The starting design is a 91-residue minibinder of three helices, set against a DUF6415 family natural product biosynthesis protein from Streptomyces.

Target: MHHPTEPFRAGEVELAALIAEATAAGRSLPPQRRLEQLDQRLRVELQRLAAIVQAHADGMNRGGRDWYCRDWALGATRNALRDPLATSVIPAAAHVAELGRLLGQLTGYVGKER

Starting binder: DEPERRAIQMPESAFEYIKLLISLLRQLLASGNASAEDVRNLLRRLRIAIEPYESLVEMVAALRRHGAGDPGGAEALERIRRRNHRRNAAR

Structure prediction before any mutation:
Amino acid sequence: MHHPTEPFRAGEVELAALIAEATAAGRSLPPQRRLEQLDQRLRVELQRLAAIVQAHADGMNRGGRDWYCRDWALGATRNALRDPLATSVIPAAAHVAELGRLLGQLTGYVGKER
Amino acid sequence: DEPERRAIQMPESAFEYIKLLISLLRQLLASGNASAEDVRNLLRRLRIAIEPYESLVEMVAALRRHGAGDPGGAEALERIRRRNHRRNAAR
């Protein structure tokens, strides 16, 4: 019918592309240099979104179901960000795929219901 | 909308990631050049990825016991909460 532009959503398109490439890295096994580039971008976005999700969780009742889901995701993110990227391709690809999965999860919490 | 329902369900992406880790571990071991450090790295990631499944299964069982009037259900829920707090504090 029609194809309106949604410029206000450009950041969401870029995040979706990053998530897709990161999750595909476990199958495509790109060179280490590419994994390093993805790792850097993923960590920046994860740190940014984790701060937003943490602020949301701080406003919730502790121990509730919504709080637990966010607390688990935030904990998994902190754990994944603690380790440096491995220096061999297969473990590094696993790490990048994990970061991509977590970014998708946090993006879902941030883009959630208004 | 029911955002809480999505919070209860195990994310499909977590299951796909577990399958990916198993595939990568098999690929690494088949290479003939796997270092012990790389194998331990993948095994650790697999353990961490499974952890939410274990907690979810345990919590569902505890809730069922609690709903049936078993005082052990409430005790199990409290143990899960304390374990999760300790785990998060150590990270």
């Amino acid at each position: 019918m029609h194809h309106p532009t949604e410029p206000f959503r450009a950041g969401e398109v870029e995040l979706a592309a990053l998530i897709a490439e990161a999750t595909a890295a476990g199958r495509s096994l790109p060179p280490q240099r590419r994994l390093e580039q993805l790792d850097q971008r993923l960590r920046v976005e994860l740190q940014r979104l984790a701060a937003i999700v943490q602020a949301h969780a701080d406003g919730m009742n502790r121990g509730g179901r919504d709080w637990y889901c966010r607390d688990w995701a935030l904990g998994a993110t902190r754990n994944a960000l603690r380790d440096p990227l491995a220096t061999s391709v297969i473990p590094a690809a696993a790490h990048v795929a994990e970061l991509g999965r977590l970014l998708g999860q946090l993006t879902g919490y941030v883009g959630k219901e208004r | 909308d029911e955002p809480e329902r999505r919070a209860i369900q195990m994310p499909e992406s977590a299951f796909e990631y577990i399958k990916l880790l198993i595939s990568l571990l098999r690929q690494l071991l088949a290479s003939g050049n796997a270092s012990a450090e790389d194998v331990r790295n993948l095994l650790r990631r697999l353990r961490i990825a499974i952890e939410p499944y274990e907690s979810l299964v345990e919590m569902v069982a505890a809730l069922r016991r609690h709903g049936a009037g078993d005082p052990g259900g409430a005790e199990a829920l409290e143990r899960i909460r304390r374990r999760n707090h300790r785990r998060n504090a150590a990270r």

All structures and outcomes here come from a structural model, so the effects are plausible but untested predictions.

The binder's first two helices make most of the contact. On helix 1, Y17 hydrogen-bonds to the backbone of target A94, while L24 and L28 cover target I90. On helix 2, D38 hydrogen-bonds to target S88, and R44 and R45 form salt bridges with target D83 and E98. Each step makes swaps in the baseline, the best design so far. Residues belong to the binder unless assigned to the target.

The first step, D1E with A14V, ranks level with the baseline. Position 1 has no lasting hold on the target with either acid. Valine on helix 1 reaches target R101 better than alanine, to no evident benefit.

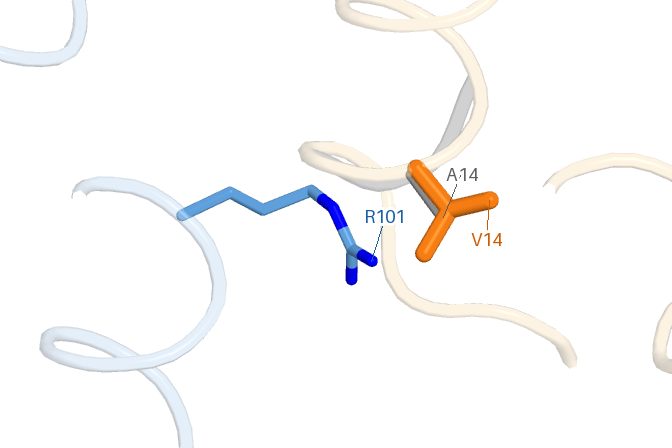
A14V beside target R101, with the old side chain gray, the new one orange and the target blue. The close-ups each come from a single predicted structure, whose polar contacts are dashed; some don't hold up in repeat predictions, and the text doesn't count them.

E4D and A7G also leave the prediction about even. Shortening these helix 1 residues gives up E4's contact with target R65 and most of A7's with target C69, suggesting that neither holds much at this stage.

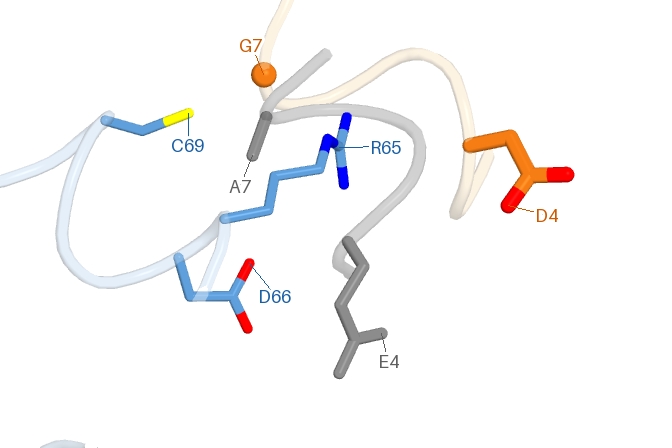
E4D and A7G with target R65, D66 and C69.

Y17W with N88D makes no appreciable difference. Tryptophan keeps the contacts with target A97 and E98 and adds R101, but lacks tyrosine's hydrogen bond. On helix 3, D88 gains a backbone hydrogen bond to target R82. The gains and losses may cancel.

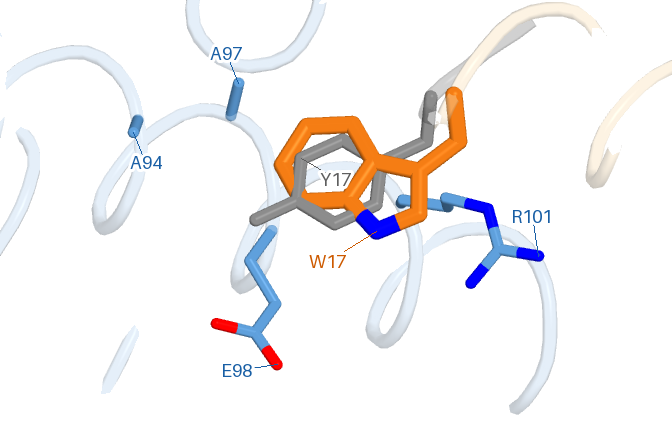
Y17W with target A94, A97, E98 and R101.

Next, A14L, D38W and R45L bring a large predicted loss. The model cannot place this binder reliably, so its contacts are unknown. Hydrophobic replacements cannot reproduce D38's bond to target S88 or R45's bonds to target H95 and E98, a plausible cause, though no single swap is isolated.

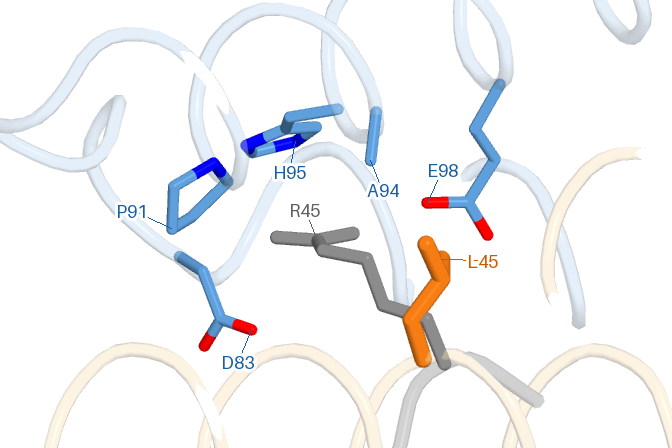
R45L laid onto the earlier pose, with target P91, H95 and E98.

Q27I, M59L and N88H together come out ahead in the prediction and become the baseline. Previously free of the target, position 59 on helix 2 now sets leucine against target W72, a good partner for a greasy side chain. H88 lies against target G75 and N79, hydrogen-bonding to the G75 backbone, while I27 draws back from target I90. The broader interface may explain the gain, which belongs to the trio.

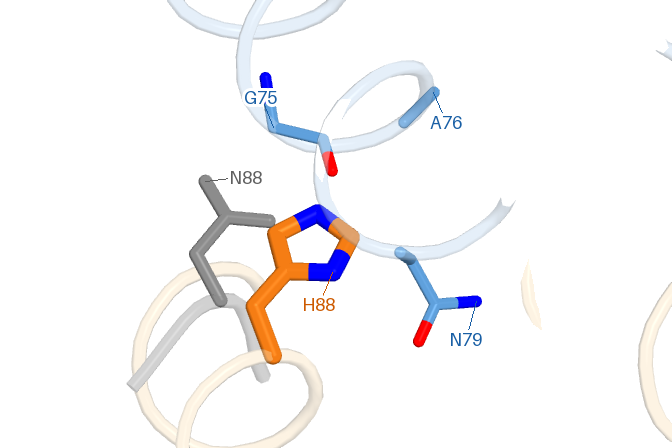
N88H with target G75, A76 and N79, the old binder laid onto the new pose.

R6Y with E78M is disfavored by the calculation. On helix 1, R6 rests against target Y109 and K112, whereas tyrosine only grazes target R65. On helix 3, methionine cannot keep E78's hydrogen bond to target Y68. Either loss could matter.

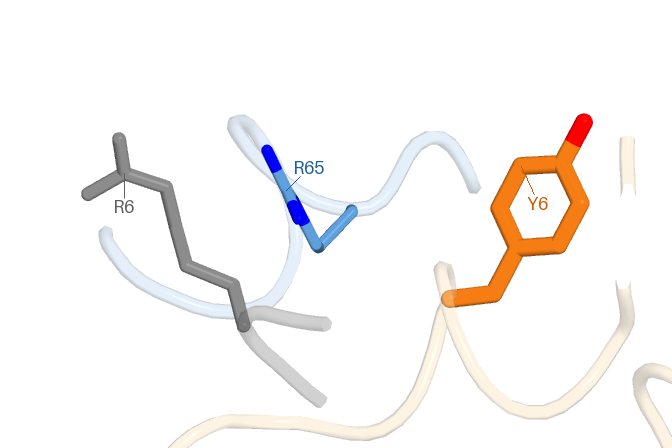
R6Y near target R65, the old binder laid onto the new pose.

S13G with A14V scores below the baseline. Glycine yields most of serine's contact with target R101, and valine takes it up. That exchange explains little, though farther along helix 1, P3 and R6 lose touch with target D66 and Y109.

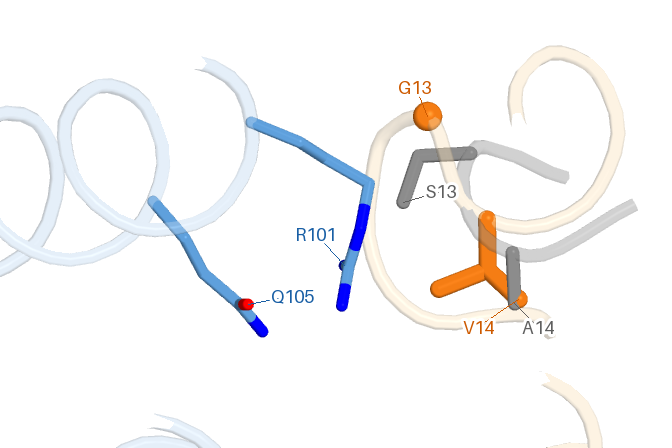
S13G and A14V with target R101 and Q105.

The step with G67A and H88N ranks lower. Position 67, at the end of helix 2, loses only a faint contact with target R65. Asparagine at 88 still meets target N79 but forfeits the contact and hydrogen bond with target G75, perhaps because it reaches less far than histidine.

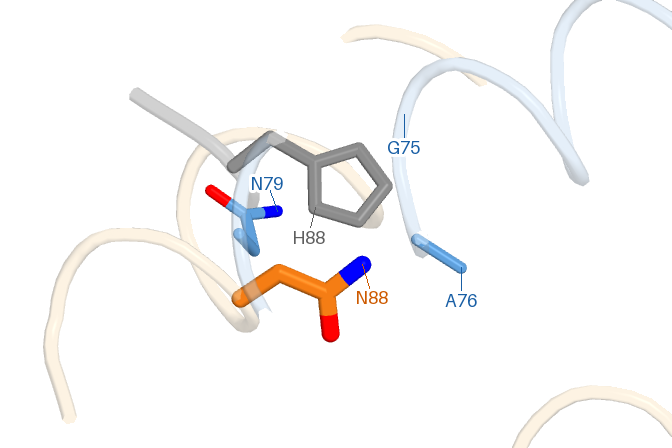
H88N with target G75, A76 and N79.

Combining A14V, N84T and H88N gives a predicted loss. V14 only brushes target R101, and T84 on helix 3 loosens asparagine's contact with target W72. Position 88 again lets go of target G75. The repeat suggests histidine is useful, although H88N is never tested alone.

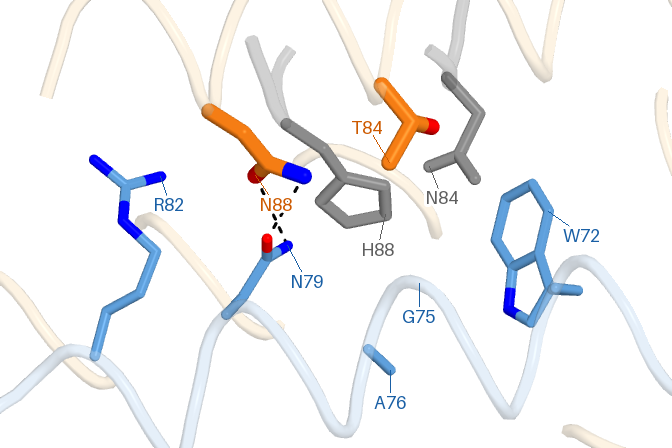
N84T and H88N with target W72, G75 and N79.

E78Q and R81K come out behind in the prediction. Both look conservative, yet glutamine drops the hydrogen bond to target Y68. Lysine, lacking arginine's flat guanidinium group, gives up its packing against target W67, Y68 and D71. Helix 3 seems sensitive to side-chain detail here.

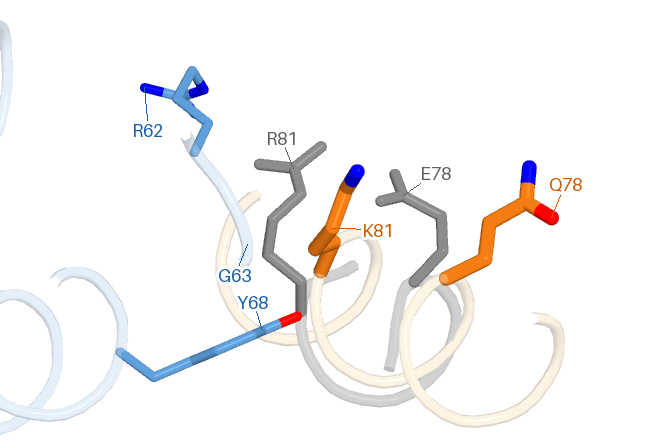
E78Q and R81K with target R62, G63 and Y68, the old binder laid onto the new pose.

The calculation disfavors E4Q with N41V. On helix 2, valine meets target P91 as asparagine does. In this baseline, however, E4 has a salt bridge to target R65, which neutral glutamine cannot form. A position that seemed dispensable may now matter.

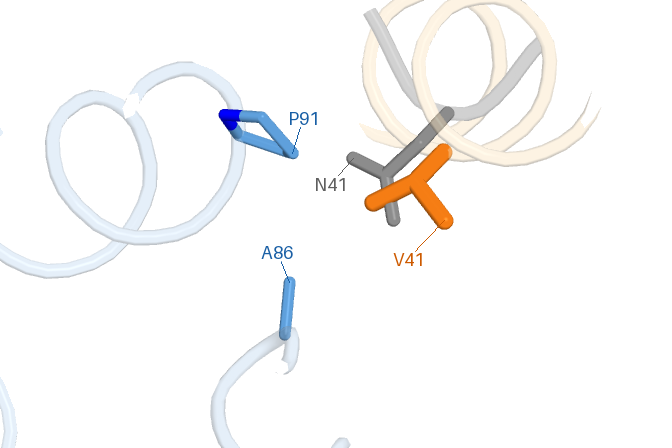
N41V with target A86 and P91.

S13G with P52A produces a large predicted gain and is carried forward as the baseline. Both swaps reduce contact, G13 with target R101 and A52 with target W72, while R91 in the tail gains a salt bridge to target D83. The contacts hardly account for so large a change. Proline disrupts helical hydrogen bonding, so alanine might let helix 2 settle better. Still, neither swap is isolated, and S13G has also appeared in a lower-ranking pair.

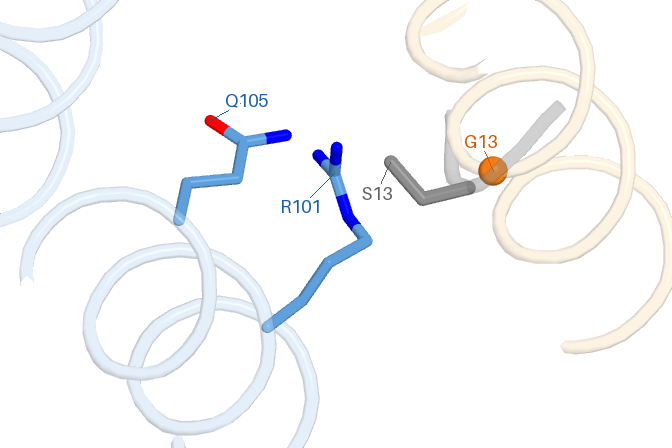
S13G with target R101 and Q105.

D1A, L77Y and A89D rank lower. Positions 1 and 89 shed only faint contacts. On helix 3, Y77 extends leucine's contact with target Y68 to W67, D71 and W72, adding hydrogen bonds. But E78 loses its bond to target Y68, and R81 leaves target W67 and Y68. The bulky ring may be displacing useful neighbors.

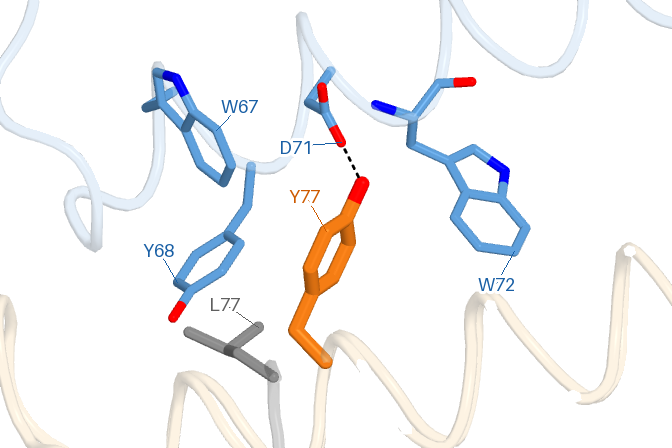
L77Y with target W67, Y68, D71 and W72.

L21F with L24I scores far below the baseline. On helix 1, phenylalanine presses closer to target A94, and I24 loses leucine's contact with target I90. The hydrogen bonds from Y17 to target A94 and R45 to target H95 also vanish. This patch appears to need the right shape as well as hydrophobicity.

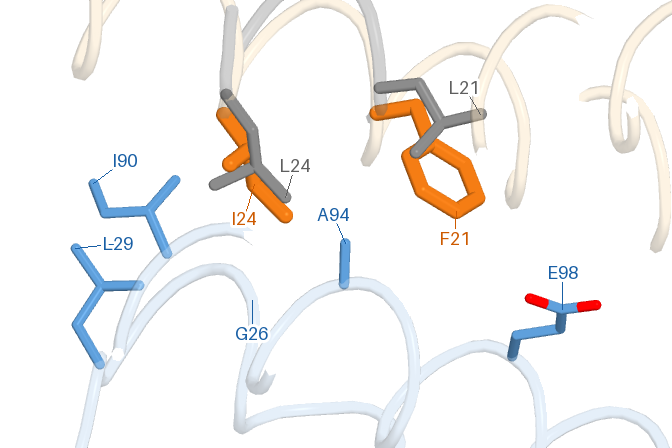
L21F and L24I with target G26, I90 and A94.

G13A, R45E and I80M are strongly disfavored by the calculation. Position 13 stays marginal, and M80 gains contact with target W72. Reversing the charge at 45 removes the bonds to target H95 and E98 and puts an acid near target D83, where repulsion is likely.

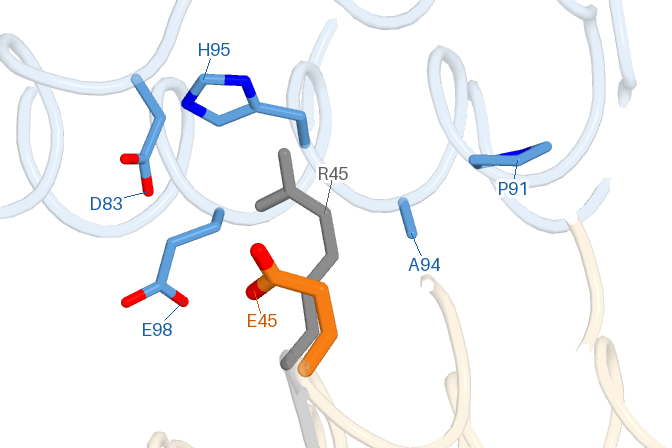
R45E with target D83, H95 and E98.

R45Q, L59E and H66D come out far behind in the prediction. Glutamine finds the backbone of target P91 but replaces neither of arginine's bonds. Charged E59 retreats from target W72, and D66 on helix 2 loses histidine's hydrogen bond to the backbone of target G63. Every replacement of R45 has accompanied a large loss, though always alongside other swaps.

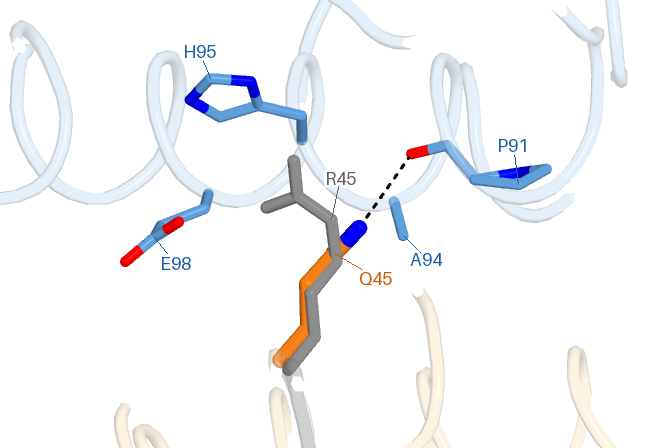
R45Q with target P91, H95 and E98.

A14V with G67A ranks about the same as the baseline. The two positions still just skim target R101 and R65. Their tolerance here further suggests that H88N drove the earlier losses it shared with them, although the baseline has since changed.

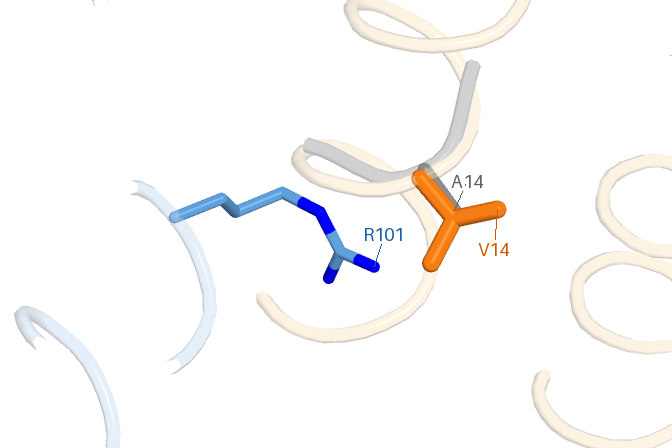
A14V beside target R101.

The best design carries S13G, Q27I, P52A, M59L and N88H. It ranks far above the start, and the model is confident in its interface.

Final binder: DEPERRAIQMPEGAFEYIKLLISLLRILLASGNASAEDVRNLLRRLRIAIEAYESLVELVAALRRHGAGDPGGAEALERIRRRNHRRHAAR

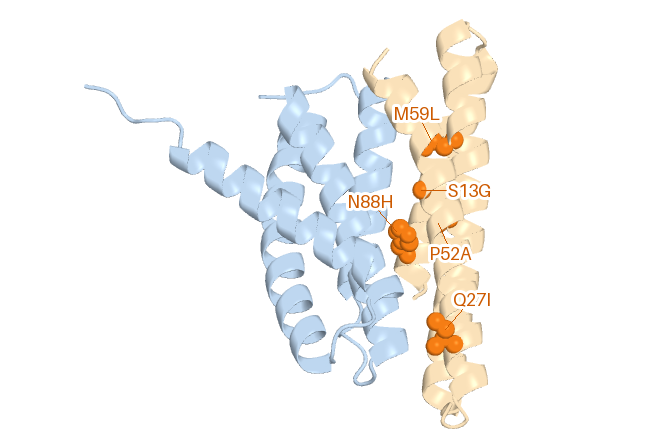
The final complex, with the target pale blue, the binder pale orange and side chains changed from the start as orange spheres.

Against this target, the predictions favor a closely fitted hydrophobic patch with polar anchors beside it. Leucines at 24, 28 and 42 cover target I90, with Y17 bonded to the backbone of target A94. Arginine at 45 engages target H95 and E98, flanked by D38 at target S88 and R44 at target D83.

They also favor extending the interface across target W72 and Y68. That means leucine at 59 for W72, glutamate at 78 and arginine at 81 for Y68, and histidine at 88 for target G75 and N79. Glycine at 13 and alanine at 52 are favored as a pair, while positions 1, 14 and 67 tolerate small changes.

The swaps to avoid, judging from combined changes, are those that remove the positive charge at 45, reshape 21 and 24, put an acid at 59 or crowd 77 with a large ring. Added contact is not enough for a predicted gain, especially when it costs a neighbor its hydrogen bond.